The surface that this binder covers is mostly helical. Two stretches of the target contribute to it, mixing cysteine, valine and aromatic side chains with glutamines and charged groups, and a proline-containing loop leads into the second stretch. The target is an HTH CENPB-type domain-containing protein from Entelegynae, and the sequence may represent just one of its domains. The binder is a miniprotein of 87 residues.

Target sequence: MSLTPEEQEIRCVQHWFRNWTQPQRAEFLNLLTEKYSPDTLDLGRNFESLRISSNCPSVFDCQLKQFSLWFDEWSFKGKENLNLKLLEVDRPFVELLYSKINLQNQK

Starting binder: SLSIQEKAVLIFFEKDRKKALSKLRKLLDEIEGMEDEEYWSAVNFIRAGLNGKFKRVSFDELKKYVDNISDDDVDKIFENGFGIPKQ

Co-folded model of the target and the binder:
Amino acid sequence: MSLTPEEQEIRCVQHWFRNWTQPQRAEFLNLLTEKYSPDTLDLGRNFESLRISSNCPSVFDCQLKQFSLWFDEWSFKGKENLNLKLLEVDRPFVELLYSKINLQNQK
Amino acid sequence: SLSIQEKAVLIFFEKDRKKALSKLRKLLDEIEGMEDEEYWSAVNFIRAGLNGKFKRVSFDELKKYVDNISDDDVDKIFENGFGIPKQ
Repeated sequence: MSLTPEEQEIRCVQHWFRNWTQPQRAEFLNLLTEKYSPDTLDLGRNFESLRISSNCPSVFDCQLKQFSLWFDEWSFKGKENLNLKLLEVDRPFVELLYSKINLQNQK
Repeated sequence: SLSIQEKAVLIFFEKDRKKALSKLRKLLDEIEGMEDEEYWSAVNFIRAGLNGKFKRVSFDELKKYVDNISDDDVDKIFENGFGIPKQ
């Protein structure tokens, strides 16, 4: 097996990301930023920003939900690999993500 | 025309589960004939629709399960598609 399941999932998200519109990438950025937020016990119980309950969700809604489920199971190295794969597609996106993450994680 | 992913969403949220199963089988036949990144992307999206039932199993195993499930057991396939609860 040349690719692990995790690597396949990451490449799948890169493929989706490549085809997303700028508004869709903005929503993805919000979700990613939230995933990297420090989790506080007082606020964490309603932590999921992506709650889709619909008779017919969009393809994008399904992609984001699946990404969220995958990301929560990925290793640290897998999450880093995702960021490298996103960088290949949209460097400004990744630079903004890191800026947001750094602000959240400052002491 | 509709993409594979658009067809999949419509199938997984089709109210008539037996109709959905029939359509899913036809969609899997279509995916089987695809190449390279289109194939891989489609397979992973179908796995997502099946909400962990076939996490990281081969397409052949997934297709075999779907082709052989009875109409009486169809709800097992469409439960919480894409991890999205129904309203």

All structures and effects on binding described here are computed, and none has been measured. Each candidate is made from, and compared with, the best design so far, called the reference. Replacements are always in the binder, and they are carried forward only when the candidate becomes the reference.

The first candidate carries Q5I. Binder Gln5, in helix 1, rests on target Val59 and forms a hydrogen bond with target Gln63. The replacement is computed to be unfavorable, and the model cannot place the binder with confidence. Isoleucine is branched close to the backbone and has no polar group, so it may suit the neighborhood of Gln63 less well than an amide does.

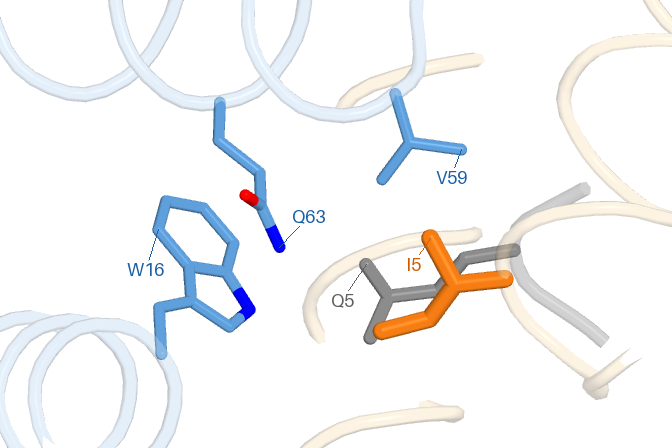
Q5I beside target Trp16, Val59 and Gln63, with the old side chain in gray, the new one in orange and target residues in blue. In every panel, a dashed line is a polar contact in that particular model; a bond that most other predictions lack is treated as absent in the text.

F82L alters a binder loop where Phe82 lies against target Cys62. This candidate is inferior by the score and has no reliable bound arrangement. Leucine is also hydrophobic, which suggests that the size or flat face of the ring matters here.

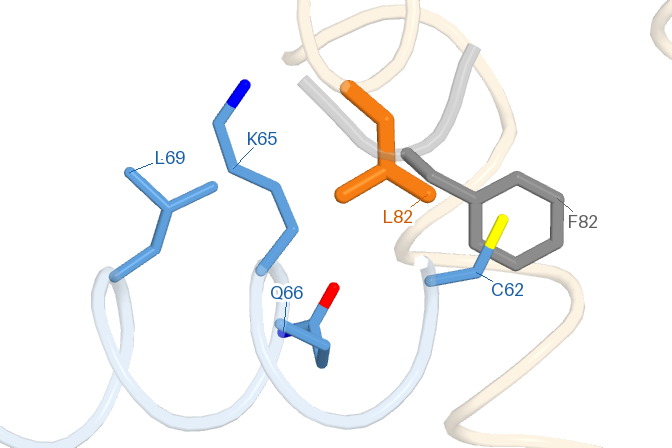
F82L with target Cys62, Lys65, Gln66 and Leu69.

Q5N/L10E shortens the amide that meets target Val59 and Gln63, and puts a charge in place of binder Leu10, which only grazes target Cys56. The pair is computed to be roughly neutral. Binder Asn5 still covers Val59 but lacks the hydrogen bond, Glu10 has no lasting partner, and binder Phe45 loses contact with Val59. The hydrogen bond thus appears dispensable, and the earlier penalty for isoleucine more likely reflects its shape or nonpolar character.

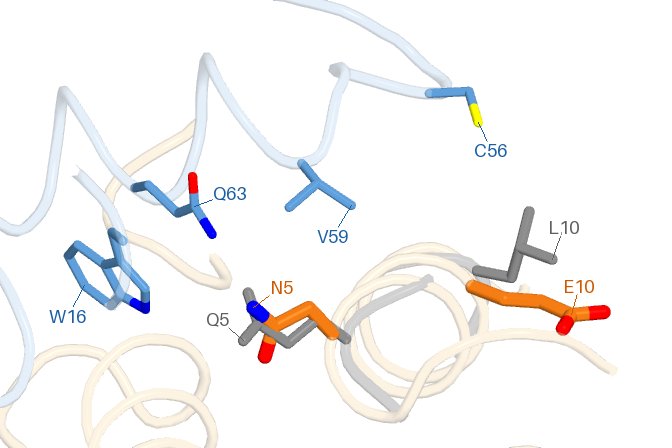
Q5N/L10E with target Trp16, Cys56, Val59 and Gln63.

Both replacements in F13I/P85L face the target's loop region. Binder Phe13, in helix 1, lies on target Asn55 and Pro57, while Pro85, near the binder's C terminus, brushes target Ile52, Ser53 and Ser54. By the score, the candidate is inferior. Its placement is uncertain, and either the lost aromatic surface or the lost rigidity of proline could be responsible.

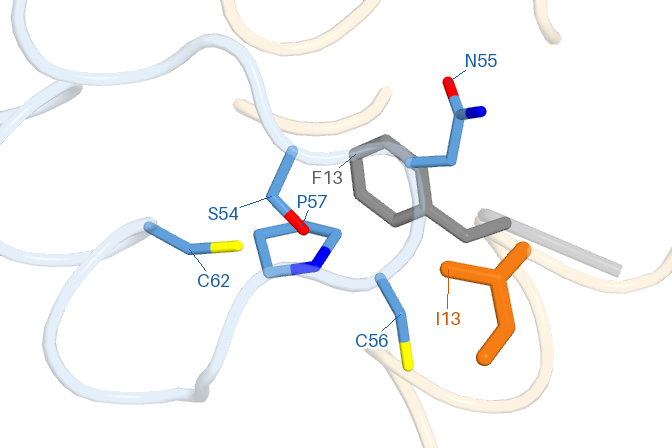
F13I with target Ser54, Asn55, Cys56, Pro57 and Cys62.

K55E/F82A reverses the charge of a binder loop lysine in marginal contact with target Glu73 and removes the ring that meets target Cys62. The combination is computed to be strongly unfavorable, and no dependable complex emerges. Since even leucine is a poor substitute for Phe82, alanine is a plausible cause. Repulsion between the new glutamate and Glu73 may also contribute.

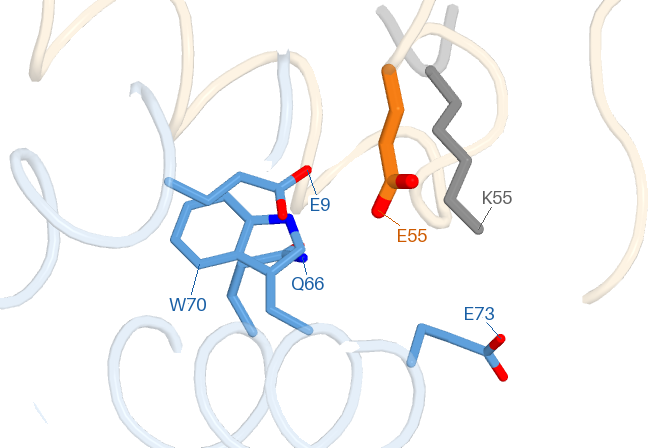
K55E with target Glu9, Gln66, Trp70 and Glu73.

Binder Phe45 projects from helix 3 into a patch formed by target Trp16, Val59, Cys62 and Gln63, and F45A cuts it back to a methyl group. The result is far inferior by the score, with no well-defined position for the binder. The ring spans both helical stretches of the target and probably serves as an anchor, filling space that alanine leaves empty.

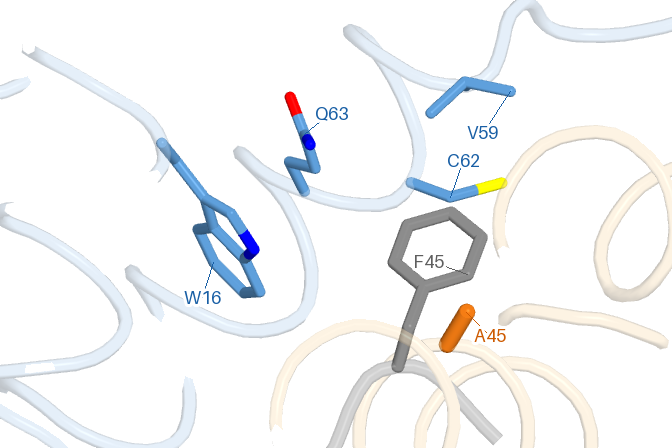
F45A with target Trp16, Val59, Cys62 and Gln63.

N44Q adds a methylene group to the neighboring binder residue, Asn44, which sits against target Cys12. This replacement is computed to be favorable, and the candidate becomes the reference. Gln44 keeps the contact with Cys12, while binder Phe45 eases away from target Cys62. The longer amide may fit this partly polar surface more comfortably, although no new contact at this position accounts for the gain.

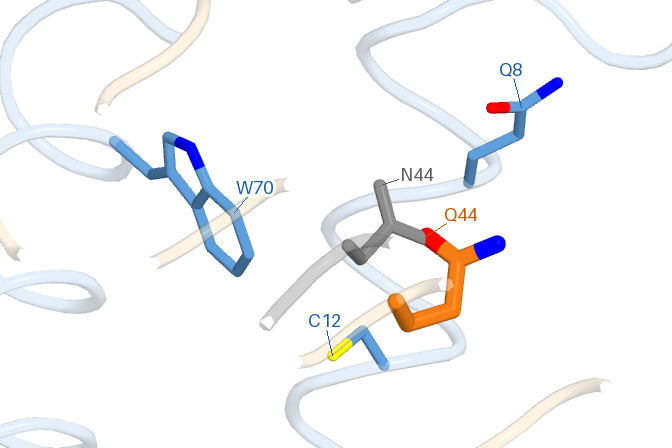
N44Q with target Gln8, Cys12 and Trp70.

One turn farther along helix 3, R47S replaces an arginine that makes only glancing contact with target Gln8. The change is computed to be highly unfavorable, and the binding geometry becomes uncertain. So faint a contact does not explain so large an effect. The positive charge may matter near target Glu9, or serine may support the helix less well.

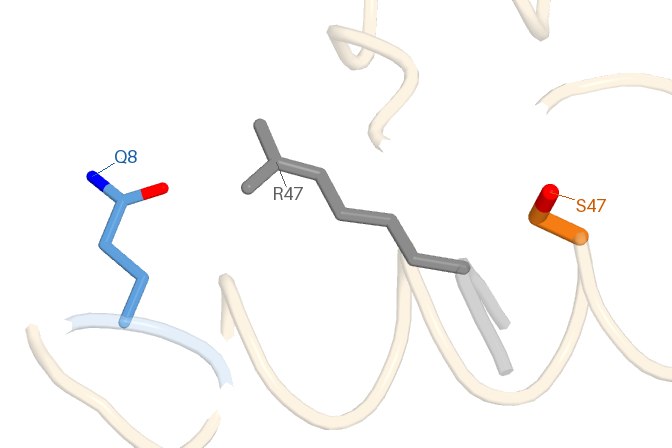
R47S beside target Gln8.

In V9R/N51L, arginine replaces a helix 1 valine nestled against target Val59 and Cys62, and leucine replaces a loop asparagine that skims target Gln66 and Leu69. The candidate is inferior by the score, and the binder shifts on the target. Arg9 hydrogen-bonds to the backbone of target Pro57 and lies along Ser58 and Val59, while Leu51 makes no persistent contact. Other links form, including a salt bridge from binder Arg56 to target Glu9, but binder Trp40 and Phe45 part from target Arg11 and Trp16, respectively. The added contacts apparently do not make up for the disturbed aromatic packing.

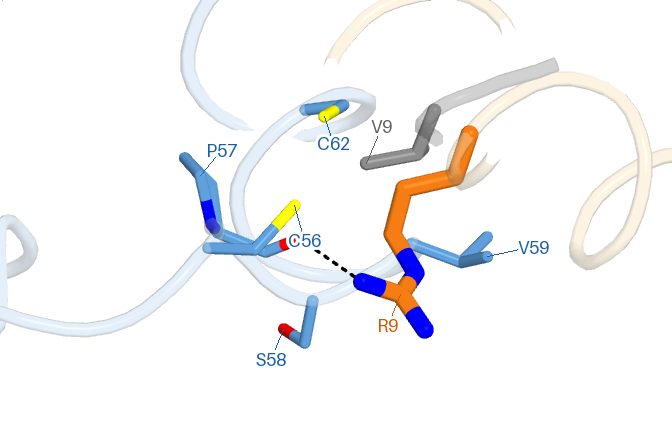
V9R with target Cys56, Pro57, Ser58, Val59 and Cys62.

F54L/G83N changes two binder loop residues: Phe54, which has no regular partner on the target, and Gly83, which lightly touches target Lys65 and Leu69. The pair is superior by the score and joins N44Q in the reference. Leu54 remains out of steady contact, whereas Asn83 makes a backbone hydrogen bond to Lys65 and settles against Leu69. Nearby, binder Ile84 reaches target Ser53, and binder Pro85 forms a main-chain hydrogen bond with target Ser54. Binder Phe45 regains target Cys62, although a salt bridge from binder Lys55 to target Glu73 disappears. A better-seated C-terminal loop is a likely explanation, but neither replacement is tested alone.

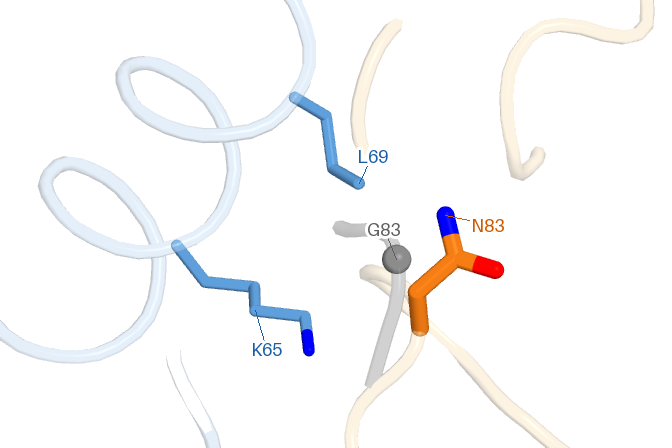
G83N with target Lys65 and Leu69.

In this reference, binder Arg47 forms a salt bridge with target Glu9, and binder Lys86 brushes target Ser53, Ser54 and Asn55. R47Y/K86L removes both charges and is computed to be very unfavorable. No trustworthy placement is found. As with serine, position 47 may suffer from losing its positive charge, though Leu86 could share the cost.

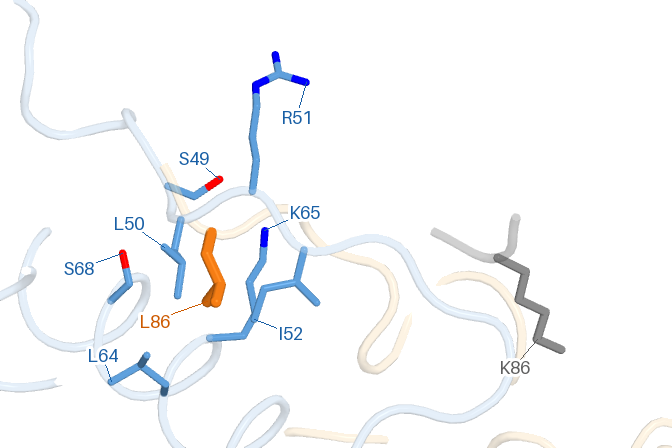
K86L, with the variant laid onto the earlier design's pose, near target Ser49, Leu50, Arg51, Ile52, Leu64, Lys65 and Ser68.

K55R exchanges one basic side chain for another at a binder loop position that now just reaches target Pro5. By the score, candidate and reference are about level, so the reference stands. Arg55 touches Pro5 just as lightly. A salt bridge from binder Glu37 to target Arg11 and the contact of binder Ile84 with target Ser53 both vanish, which suggests that neither carries much weight.

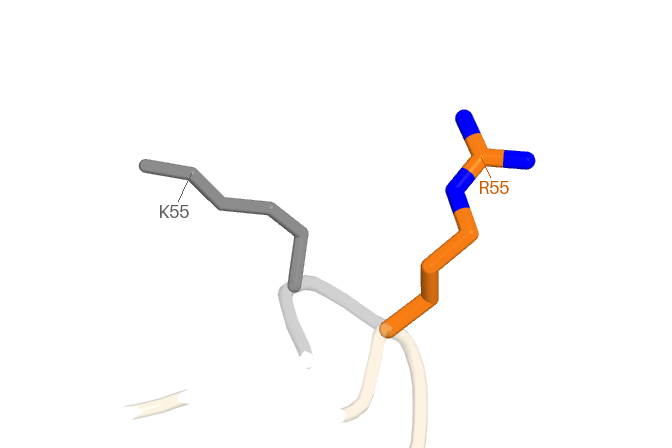
K55R, with no target residue near enough to be drawn.

F13K/W40Y alters two aromatic residues of the binder. Phe13 rests on target Pro57, and Trp40, in helix 3, spreads across target Gln8, Arg11 and Cys12. The candidate is markedly inferior by the score. Lys13 meets target Cys56 instead, Tyr40 retains only Arg11, and the binder's C-terminal loop loses contacts with target Ser53 and Leu69. Binder Gln44 and Arg56 pick up target Trp70 and Glu9, respectively, but this seems poor compensation for the reduced ring surface. The share of each replacement is unknown.

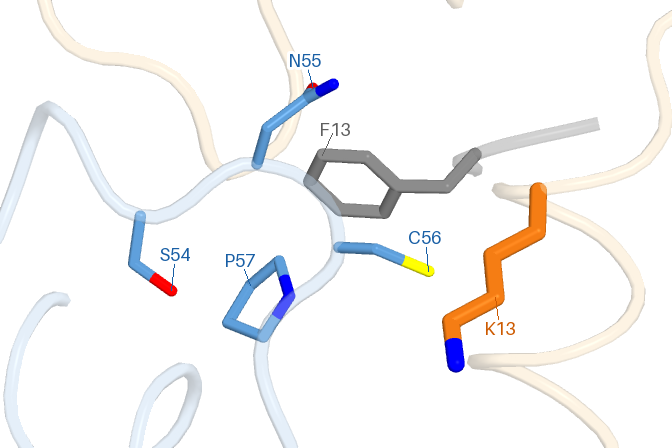
F13K with target Ser54, Asn55, Cys56 and Pro57.

R56V puts a short, branched side chain in place of a binder loop arginine that leans on target Pro5. It is computed to be strongly unfavorable. Val56 scarcely reaches target Gln8, and at a distance binder Asn83 releases target Leu69 while binder Ile84 leaves target Ser53 and Pro57. The length or charge of arginine may therefore help to orient the whole binder.

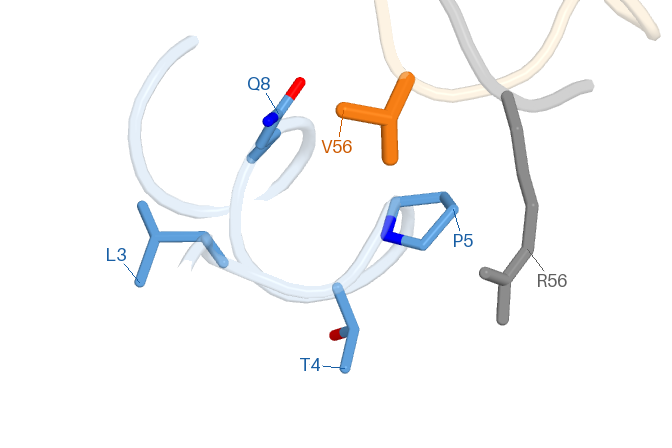
R56V with target Leu3, Thr4, Pro5 and Gln8.

V9I/K86L enlarges the binder valine now lying against target Pro57 and Val59, and again replaces the lysine that skirts target Ser53 to Asn55. The score places this candidate far below the reference. Ile9 trades Pro57 for target Cys62, and Leu86 grazes target Asn55 to Pro57. Helix 3 gains some contacts, but binder Phe45, Arg47 and Asn83 lose target Trp16, Glu9 and Leu69, respectively. K86L is common to two much inferior candidates and is therefore suspect, although the extra bulk at position 9 could also displace the interface.

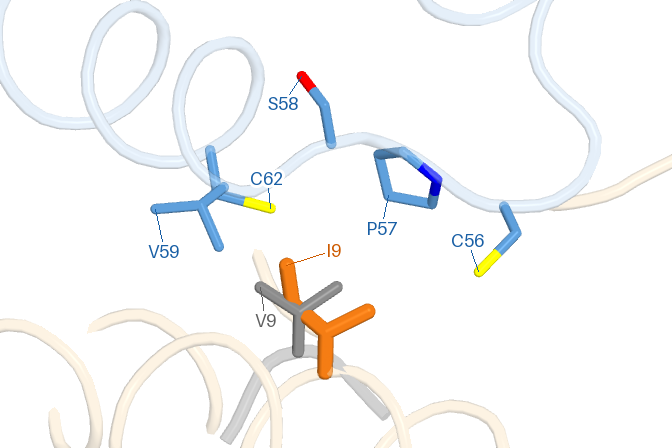
V9I with target Cys56, Pro57, Ser58, Val59 and Cys62.

R47K/G81S substitutes lysine for the arginine paired with target Glu9, and serine for a binder loop glycine that has no consistent target contact. The combination is computed to be favorable, and both replacements enter the reference. Neither new residue engages the target steadily, and links from binder Glu37 to target Arg11 and from binder Ile84 and Gln87 to target Ser53 are lost, so the contacts leave the gain unexplained. Taken with the serine and tyrosine results, it suggests that position 47 benefits from a long, positive side chain even without a fixed salt bridge.

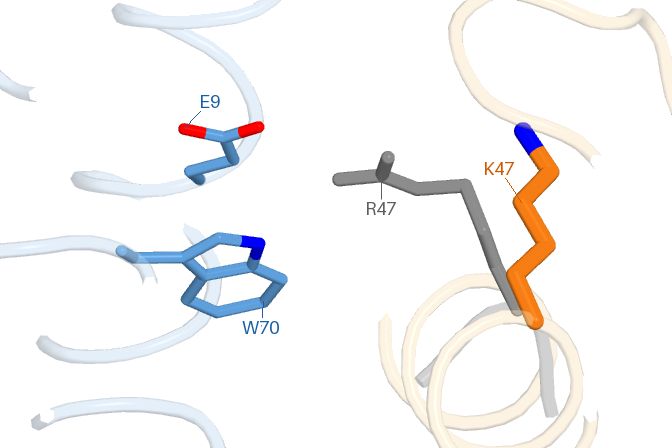
R47K with target Glu9 and Trp70.

Q44F introduces a ring where binder Gln44 lies against target Cys12 and now also hydrogen-bonds to target Gln8. This candidate is far inferior by the score, and its complex cannot be modelled with confidence. Both amides allow a defined interface, so phenylalanine is probably too bulky or too nonpolar for the site.

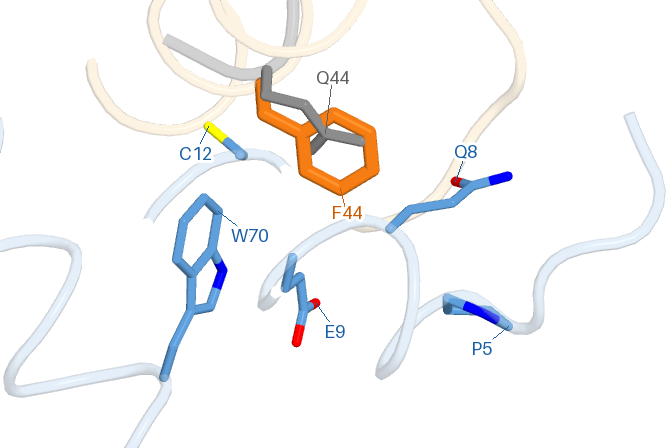
Q44F with target Pro5, Gln8, Glu9, Cys12 and Trp70.

F45L/I84A trims two hydrophobic residues of the binder: Phe45, set among target Trp16, Val59, Cys62 and Gln63, and Ile84, which meets target Pro57, Cys62 and Lys65. The pair is computed to be unfavorable. Leu45 keeps its partners except Val59, whereas Ala84 loses steady contact altogether. Binder Gln5 also leaves Val59, binder Ser41 moves from target His15 to Trp16, and binder Phe82 gains target Ile52. Thinner nonpolar packing is the likely cost, though it cannot be assigned to either replacement alone.

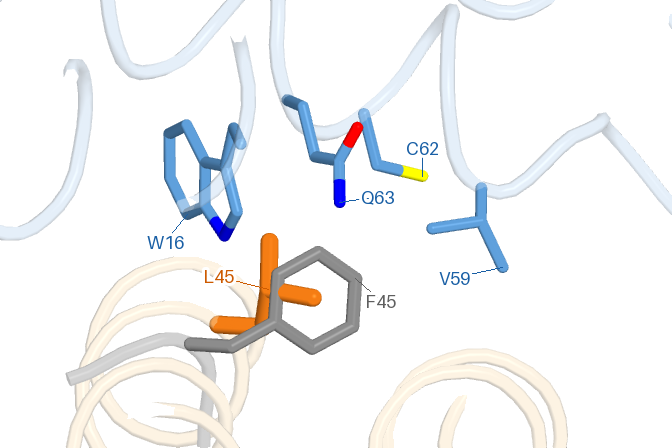
F45L with target Trp16, Val59, Cys62 and Gln63.

The best design overall carries N44Q/R47K/F54L/G81S/G83N. It is far superior to the starting binder by the score, and its interface is predicted with confidence.

Final binder: SLSIQEKAVLIFFEKDRKKALSKLRKLLDEIEGMEDEEYWSAVQFIKAGLNGKLKRVSFDELKKYVDNISDDDVDKIFENSFNIPKQ

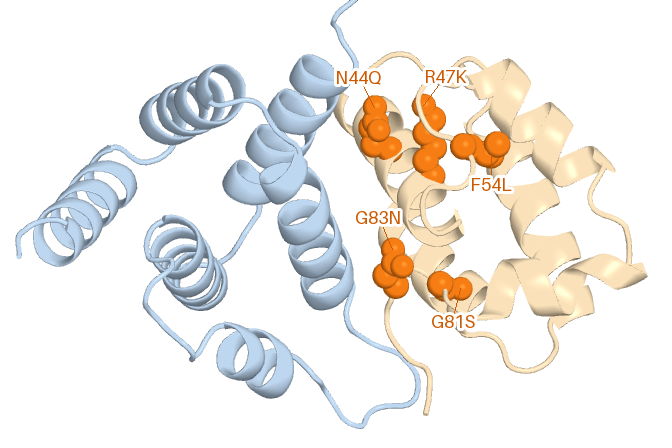
The final complex, with the target in pale blue, the binder in pale orange and the side chains that differ from the start as orange spheres.

The predictions favor a binder that covers target Trp16, Pro57, Val59 and Cys62 with ample hydrophobic side chains. The clearest cases are binder Phe45 and Phe82, where single replacements with smaller residues are unfavorable. Paired replacements suggest, less directly, keeping binder Val9, Phe13 and Ile84 around target Pro57, and binder Trp40 across target Gln8, Arg11 and Cys12.

Around this core, the predictions favor amides on the binder: glutamine or asparagine at position 5 beside target Val59, glutamine at 44 against target Gln8 and Cys12, and probably asparagine at 83 beside target Lys65 and Leu69. Toward the target's N-terminal end, they favor a long basic residue at binder position 47 and arginine at 56. Binder Leu54 and Ser81 accompany improvements but have no evident interface role. The changes to avoid, on this computed evidence, are shrinking the aromatic anchors, putting bulky nonpolar groups at positions 5 or 44, and removing the positive side chains at 47, 56 and possibly 86.